# Substitutions in a nanobody against a lipoyl domain

The surface this nanobody covers is a patch of short strands and loops on a lipoyl domain-containing protein from Streptomyces pristinaespiralis. It offers aliphatic side chains, a tyrosine ring, a lysine and exposed backbone. All structures and binding effects here are computed, not measured, and may be mistaken.

Target sequence: MAQTTVVTAARPGWVEDGQWDEFQLFVHLSVGAGDRVWKNQPLFDLETVKVRFEVPSPVEGKVLGVYVDDGARVGPNAPIMKIAF

Starting nanobody: QVQLVETGGGLVQPGGSLKLSCAASGSTSGILYMGWYRQAPGKQRELVATMFFNGTTNSEDSVKGRFTISRDNAKNTVYLQMNSLKPEDTAVYYCNADALGEGLQEYWGQGTQVTVSS

Predicted structure:
């Protein structure tokens, strides 16, 4: 039995009010469709003009698919991948 | 808003086939994903098959080789071809979609009953 969750380009806690909508973001995928992942396993990096940081898996599960290509430019809060758990 | 309508359910004998359709209407240009779930009496809803609109598909092990998901882009419709049906496939089958609007939103159809019985 599988539930699913979508992992997005969510605002990190260190970004202040209103600033996230102004960021240009690039996605660097670490996993892809079909991969099993552990809770807290790095799924992708988000790169801004200032920093690059990892986005970890919220669950242990299987990546069902990725909404964007590796290296894609994405908007704030864009859906990146869907995980079954 | 997106509306999903499932059709194609019914009563069929073991070993038979059915083809389910899920037609999406409304603001459909933002749809990124459609999937099929099922819920049998007394059980939790479970994933059956998925279609990511960039090309990736999946199916659960219990239906792999028997069920095939496909898509008609012109009609914003996904299909579930169900072959070699078994009594354990009896369930209400639900269509589900992820679509971008002001954010990512999830939509569900009302379901279509599939009953496999001799």
């Amino acid at each position: 039995m599988a539930q699913t969750t979508v992992v997005t380009a969510a605002r990190p806690g260190w970004v202040e009010d209103g600033q996230w909508d102004e960021f240009q973001l690039f996605v660097h995928l670490s996993v892809g469709a079909g991969d099993r992942v552990w809770k807290n396993q790095p799924l992708f990096d988000l790169e801004t003009v200032k920093v690059r940081f990892e986005v970890p898996s919220p669950v242990e599960g299987k990546v069902l698919g990725v909404y964007v290509d590796d290296g894609a430019r994405v908007g704030p809060n864009a859906p990146i991948m869907k995980i079954a758990f | 808003q997106v509306q999903l309508v499932e059709t194609g359910g019914g009563l069929v004998q073991p070993g038979g086939s059915l083809k389910l359709s899920c037609a999406a209407s409304g603001s459909t240009s933002g749809i990124l994903y459609m999937g099929w779930y099922r819920q049998a009496p007394g059980k939790q809803r479970e994933l059956v098959a998925t279609m990511f609109f960039n090309g990736t598909t999946n199916s659960e092990d219990s239906v792999k080789g028997r069920f095939t998901i496909s898509r008609d882009n012109a009609k914003n419709t996904v299909y579930l071809q169900m072959n070699s049906l078994k009594p354990e496939d009896t369930a209400v089958y639900y269509c589900n979609a992820d679509a971008l609007g002001e954010g990512l939103q999830e939509y569900w159809g009302q379901g279509t009953q599939v009953t496999v019985s001799s």

Residues are numbered sequentially along each chain, not by an antibody scheme. Each design is built on and compared with the template, the best design so far, beginning with the starting nanobody.

## Tyr33Phe, Asp98Glu and Leu100Phe

Binder Tyr33 in CDR1 rests against target Lys82. In CDR3, Asp98 forms a salt bridge with that lysine and a hydrogen bond to target Tyr67, while Leu100 lies on target Pro79. The predicted verdict on replacing all three is much improved binding, and this design becomes the template.

Phe33 touches both Tyr67 and Lys82, Glu98 keeps both polar links, and Phe100 spreads over target Asn77, Ala78 and Pro79. Binder Leu32 also reaches Pro79. Broader nonpolar packing probably helps, though no single substitution can take the credit.

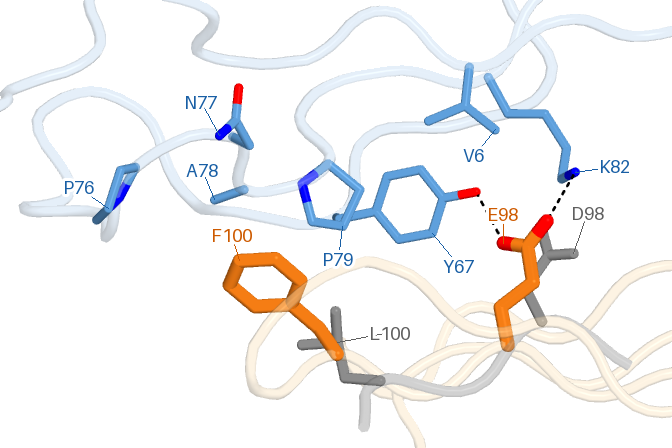
Asp98Glu and Leu100Phe near target Tyr67, Pro79 and Lys82, with old side chains gray, new ones orange and target residues blue. Throughout, dashed lines are the polar contacts of just the one model drawn; the discussion ignores those that don't recur across predictions.

## Phe52Val, Asn54Asp and Phe100Tyr

In the binder's CDR2, Phe52 packs against target Leu64, Gly65, Tyr67 and Lys82, and Asn54 hydrogen-bonds to the backbone of target Val66. Phe100 covers target residues 77 to 79. Edited at these three sites, the nanobody is expected to bind far less strongly, so the template stays.

Val52 reaches only Gly65 and Tyr67, Asp54 merely grazes Val66, and Tyr100 holds only Pro79. Binder Glu98 loses its bond to Tyr67. The interface thins in several places, which likely explains the result.

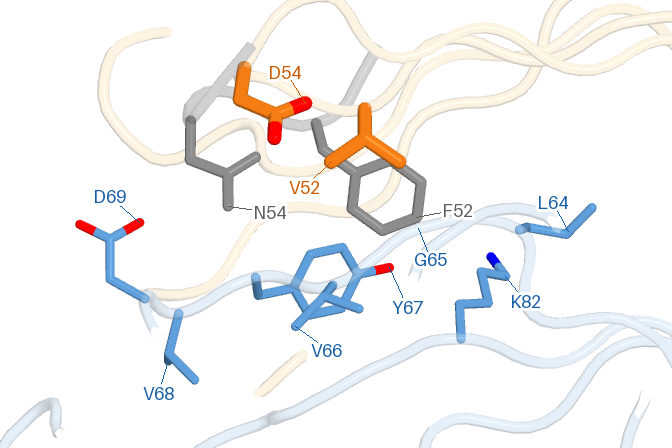
Phe52Val and Asn54Asp beside target Leu64 through Asp69 and Lys82.

## Leu32Thr, Phe52Tyr and Asn58Phe

Binder Leu32 touches target Tyr67 and Pro79, Phe52 spans Leu64 to Tyr67, and Asn58 packs against target Leu64 and bonds to its backbone. For the binder carrying these substitutions, predicted association is strongly disfavored, and they are dropped.

No reliable complex emerges, so the new contacts are unknown. Phenylalanine cannot make the hydrogen bond of Asn58, but that is only one possible cause.

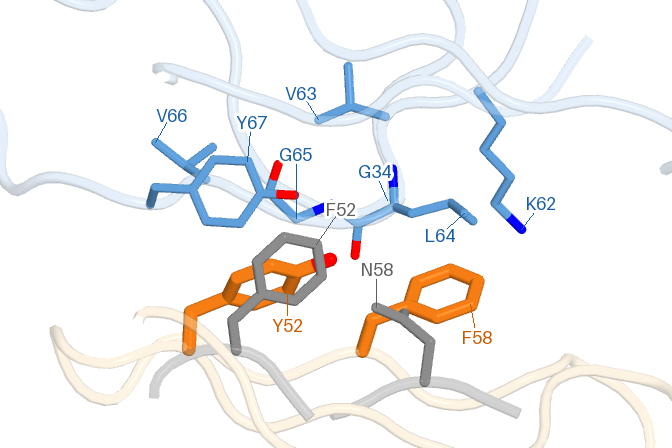
Phe52Tyr and Asn58Phe near target Leu64, Gly65 and Tyr67.

## Gly30Ser

Binder Gly30 in CDR1 has no lasting contact with the target. With serine in its place, computed binding is about the same, and the template keeps glycine. Serine finds no steady partner either, which presumably explains the indifference.

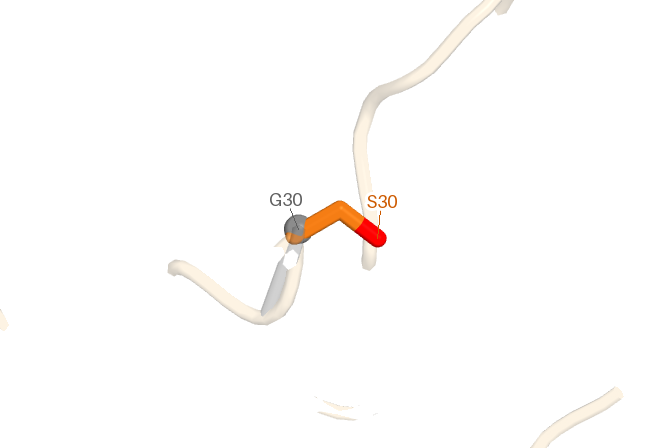
Gly30Ser, with no target residue near enough to draw.

## Phe33Tyr, Phe52Leu and Asn58Arg

Binder Phe33 and Phe52 share target Tyr67 and Lys82, while Asn58 holds target Leu64. Predicted binding worsens sharply with this trio, which is set aside.

The nanobody's placement becomes uncertain. Losing the ring at 52 or fitting a long, charged arginine at 58 could be costly, but the effects cannot be separated.

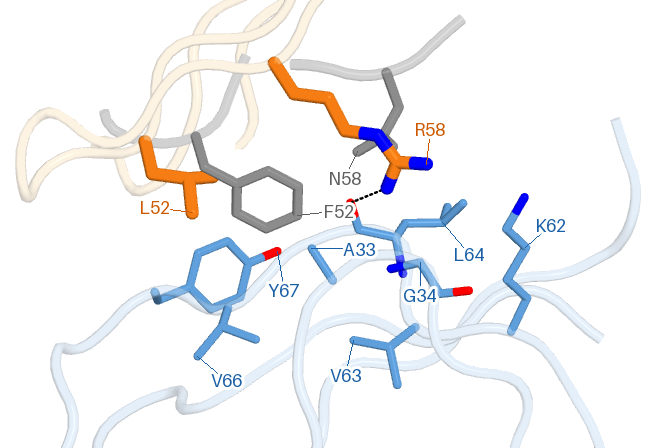
Phe52Leu and Asn58Arg near target Leu64, Val66 and Tyr67.

## Leu32Phe, Phe33Tyr and Phe100Tyr

Binder Leu32, Phe33 and Phe100 together cover target Tyr67, Lys82 and the loop around Pro79. Given these substitutions, the nanobody is predicted to bind far more weakly, and the template stands.

There is no trustworthy pose to inspect. All three side chains grow, so crowding is a plausible, unconfirmed cause.

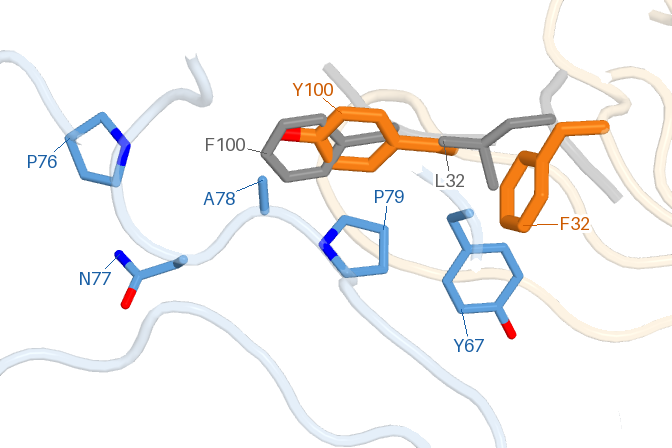
Phe100Tyr and Leu32Phe near target Tyr67 and Pro76 through Pro79.

## Phe100Ile

Binder Phe100 lies across target Asn77, Ala78 and Pro79. For the isoleucine variant, modelled association is disfavored, so phenylalanine stays.

Ile100 only brushes Pro79. Flat aromatic rings pack well against proline, and a shorter, branched side chain apparently cannot cover this loop. That agrees with the narrower reach of the original leucine.

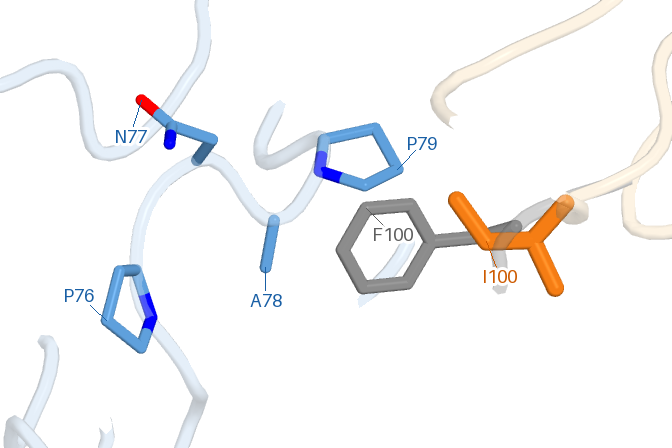
Phe100Ile beside target Pro76, Asn77, Ala78 and Pro79.

## Asn54Tyr

Binder Asn54 hydrogen-bonds to the backbone of target Val66. With tyrosine there, predicted binding is stronger, and this design becomes the template.

Tyr54 only lightly touches target Tyr67 and Asp69. The bond to Val66 disappears, as does the packing of binder Asn58 against target Leu64. These contacts do not explain the gain.

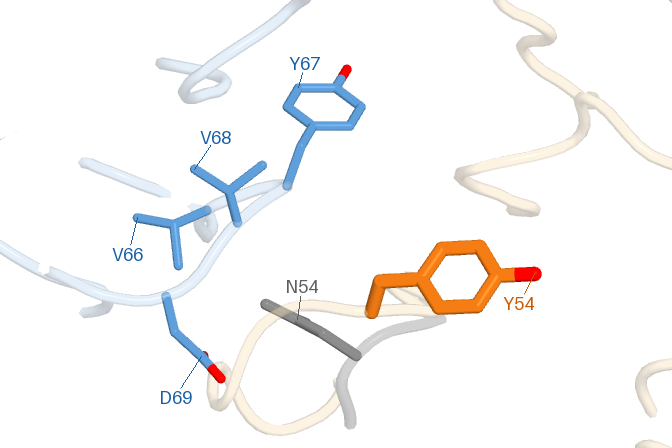
Asn54Tyr next to target Val66, Tyr67, Val68 and Asp69.

## Phe52Asp

Binder Phe52 now contacts the whole target stretch from Leu64 to Tyr67, plus Lys82. The predicted verdict on aspartate is much worse binding, and it is not kept.

The model yields no dependable pose. Although Lys82 is nearby, a small, charged group probably cannot replace a ring fitted to this largely nonpolar patch.

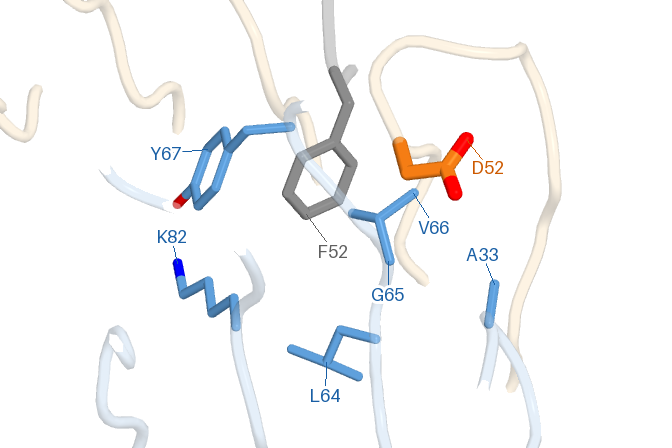
Phe52Asp among target Leu64 through Tyr67 and Lys82.

## Thr57Asp

Binder Thr57 in CDR2 skims target Ala33, Leu64 and Gly65. If it becomes aspartate, the nanobody is expected to bind more strongly, making this the new template.

Asp57 packs against Ala33 and hydrogen-bonds to its backbone, while its own backbone pairs with that of target Val66. A carboxylate is a good acceptor for an exposed backbone amide, so it likely turns a loose contact into an anchor.

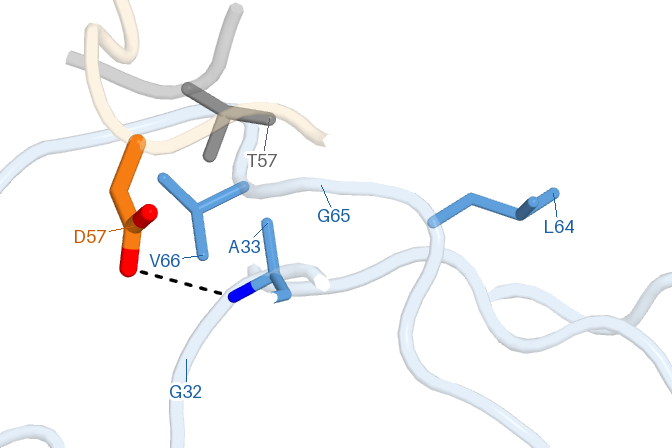
Thr57Asp near target Ala33, Leu64, Gly65 and Val66.

## Leu32Ile, Phe52Val and Tyr54Asn

Binder Leu32 touches target Tyr67 and Pro79, Phe52 covers Leu64 through Tyr67 and Lys82, and Tyr54 grazes Tyr67 and Asp69. For this combination, computed association is less favorable, and the template is unchanged.

The nanobody shifts. Ile32 adds a backbone hydrogen bond to Tyr67, and Asn54 bonds to the Val66 backbone. However, Val52 misses Val66 and Lys82, binder Phe33 leaves Tyr67, and binder Thr56 loses its backbone bond to Asp69. The new bonds apparently fail to offset these losses.

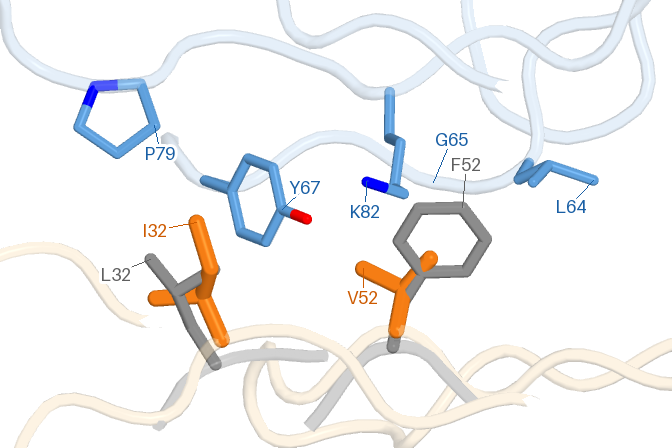
Phe52Val and Leu32Ile near target Leu64, Tyr67, Pro79 and Lys82, with the old binder overlaid on the new pose.

## Phe52Ser, Gly55Ile and Phe100Trp

Binder Gly55 in CDR2 pairs backbone to backbone with target Tyr67, while Phe52 and Phe100 cover the patches around target Gly65 and Pro79. With all three replaced, predicted binding is far weaker, and the design is discarded.

No convincing pose is found. One ring is removed, another is enlarged and glycine gains bulk, and any of these could be responsible.

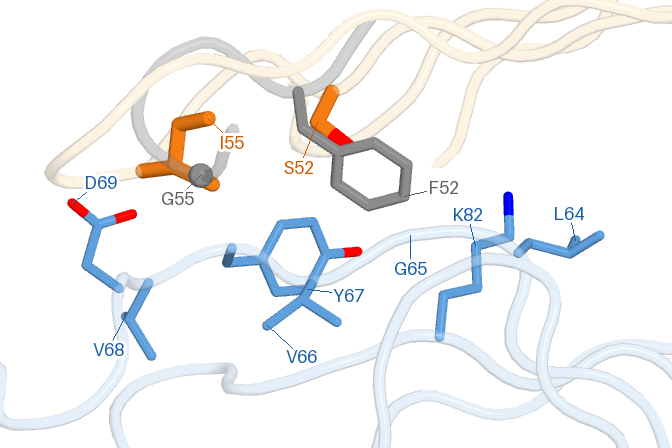
Phe52Ser and Gly55Ile beside target Leu64 through Asp69 and Lys82.

## Phe52Trp

Binder Phe52 sits against target Leu64 through Tyr67 and Lys82. Modelled binding worsens greatly with tryptophan, so phenylalanine remains.

Trp52 touches the same residues, and binder Gly55 gains a backbone bond to target Asp69. Yet binder Phe33 loses Tyr67 and Lys82, and framework Leu47 loses Leu64. The larger ring seems to prop its neighbors away. Together with the aspartate result, this suggests that the site needs both nonpolar character and the right size.

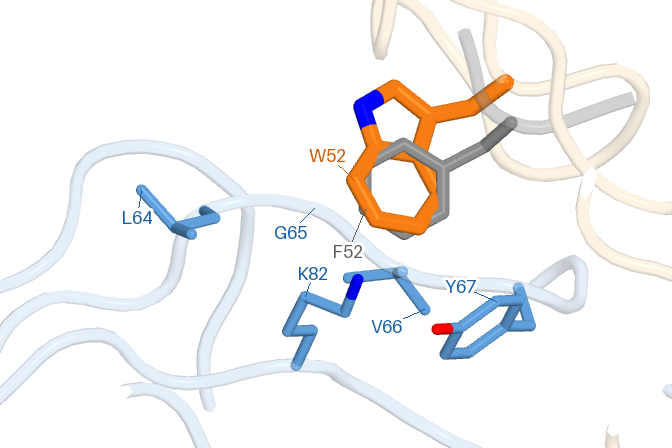
Phe52Trp against target Leu64 through Tyr67 and Lys82.

## Tyr54Asp

Binder Tyr54 lightly contacts target Tyr67 and Asp69. With aspartate instead, the nanobody is predicted to bind less strongly, and tyrosine is retained.

Asp54 just reaches target Val66, and the pose moves. Binder Phe53 gains Tyr67 and Val68 and Asn58 bonds to the Leu64 backbone, but Leu32, Phe33 and Leu47 each lose a packing partner. Repulsion from Asp69 may contribute, though it would not explain why tyrosine also outperforms neutral asparagine.

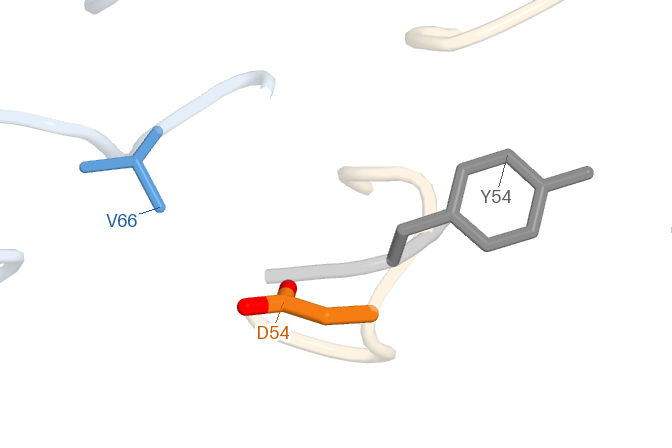
Tyr54Asp near target Val66, with the old binder overlaid on the new pose.

## Gly55Leu

Binder Gly55 makes a main-chain hydrogen bond with target Tyr67. For the leucine variant, predicted association is heavily disfavored, and the template holds.

Leu55 packs against target Val66, but the main-chain bond vanishes, and neighboring Thr56 loses its packing and backbone bond with target Asp69. A side chain here probably prevents the close approach that glycine allows.

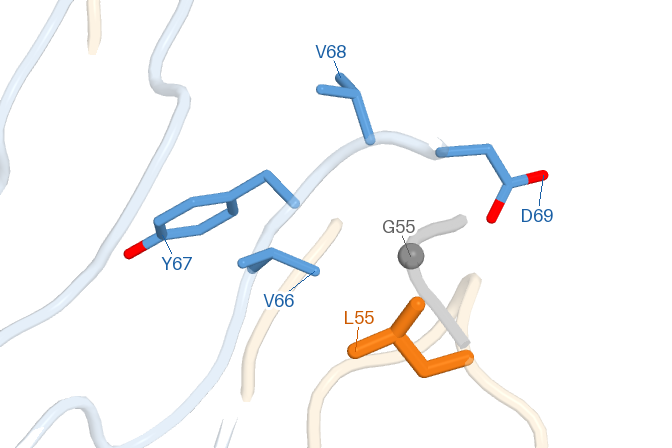
Gly55Leu beside target Val66 through Asp69.

## Gly55Val

Valine is another replacement for binder Gly55, the backbone partner of target Tyr67. With it in place, computed binding is weaker, though less drastically than with leucine, and glycine stays.

Val55 touches target Val66, Tyr67, Val68 and Asp69, yet it too lacks the main-chain bond. Extra packing seems a poor exchange for that pairing.

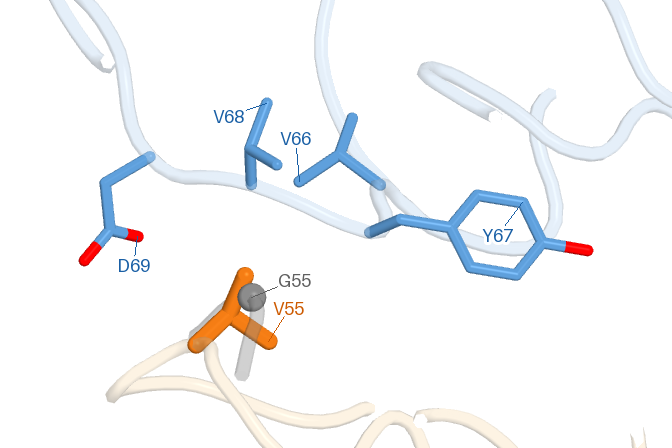
Gly55Val beside target Val66 through Asp69.

## The resulting nanobody

The best design carries Tyr33Phe, Asn54Tyr, Thr57Asp, Asp98Glu and Leu100Phe. It is predicted to bind far better than the starting nanobody, with a confidently modelled interface.

Final sequence: QVQLVETGGGLVQPGGSLKLSCAASGSTSGILFMGWYRQAPGKQRELVATMFFYGTDNSEDSVKGRFTISRDNAKNTVYLQMNSLKPEDTAVYYCNAEAFGEGLQEYWGQGTQVTVSS

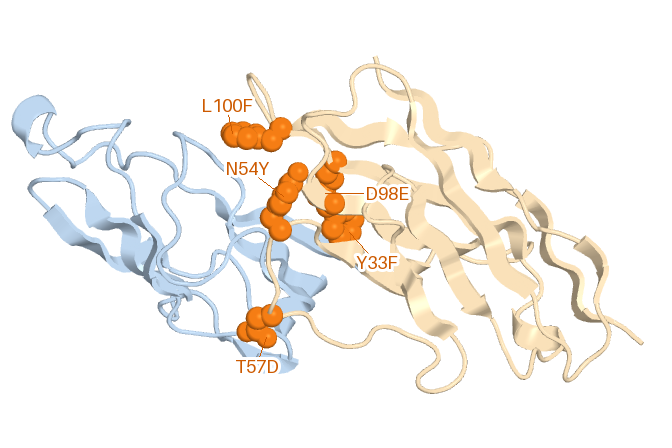
The whole final complex, with the target pale blue, the binder pale orange and side chains that differ from the start as orange spheres.

## What this target wants

The predictions favor nonpolar packing around target Leu64, Tyr67 and Pro79. Phenylalanine is preferred at binder position 52, where every replacement tried is part of a weaker predicted binder, and at 100, over the proline loop. Leu32, Phe33 and Glu98 gather around Tyr67, with the glutamate also pairing with target Lys82, although their individual contributions are untested.

The predictions also favor backbone hydrogen bonds between binder residues 55 to 59 and the target stretch from Leu64 to Asp69. Glycine suits 55, and aspartate at 57 adds a bond to target Ala33. Tyrosine is favored at 54, for reasons the contacts leave unclear.

The changes to avoid, by these predictions, are a charged or oversized residue at 52, isoleucine at 100, aspartate at 54 and bulk at 55. A substitution that touches more of the target can still lose if it displaces the contacts around it.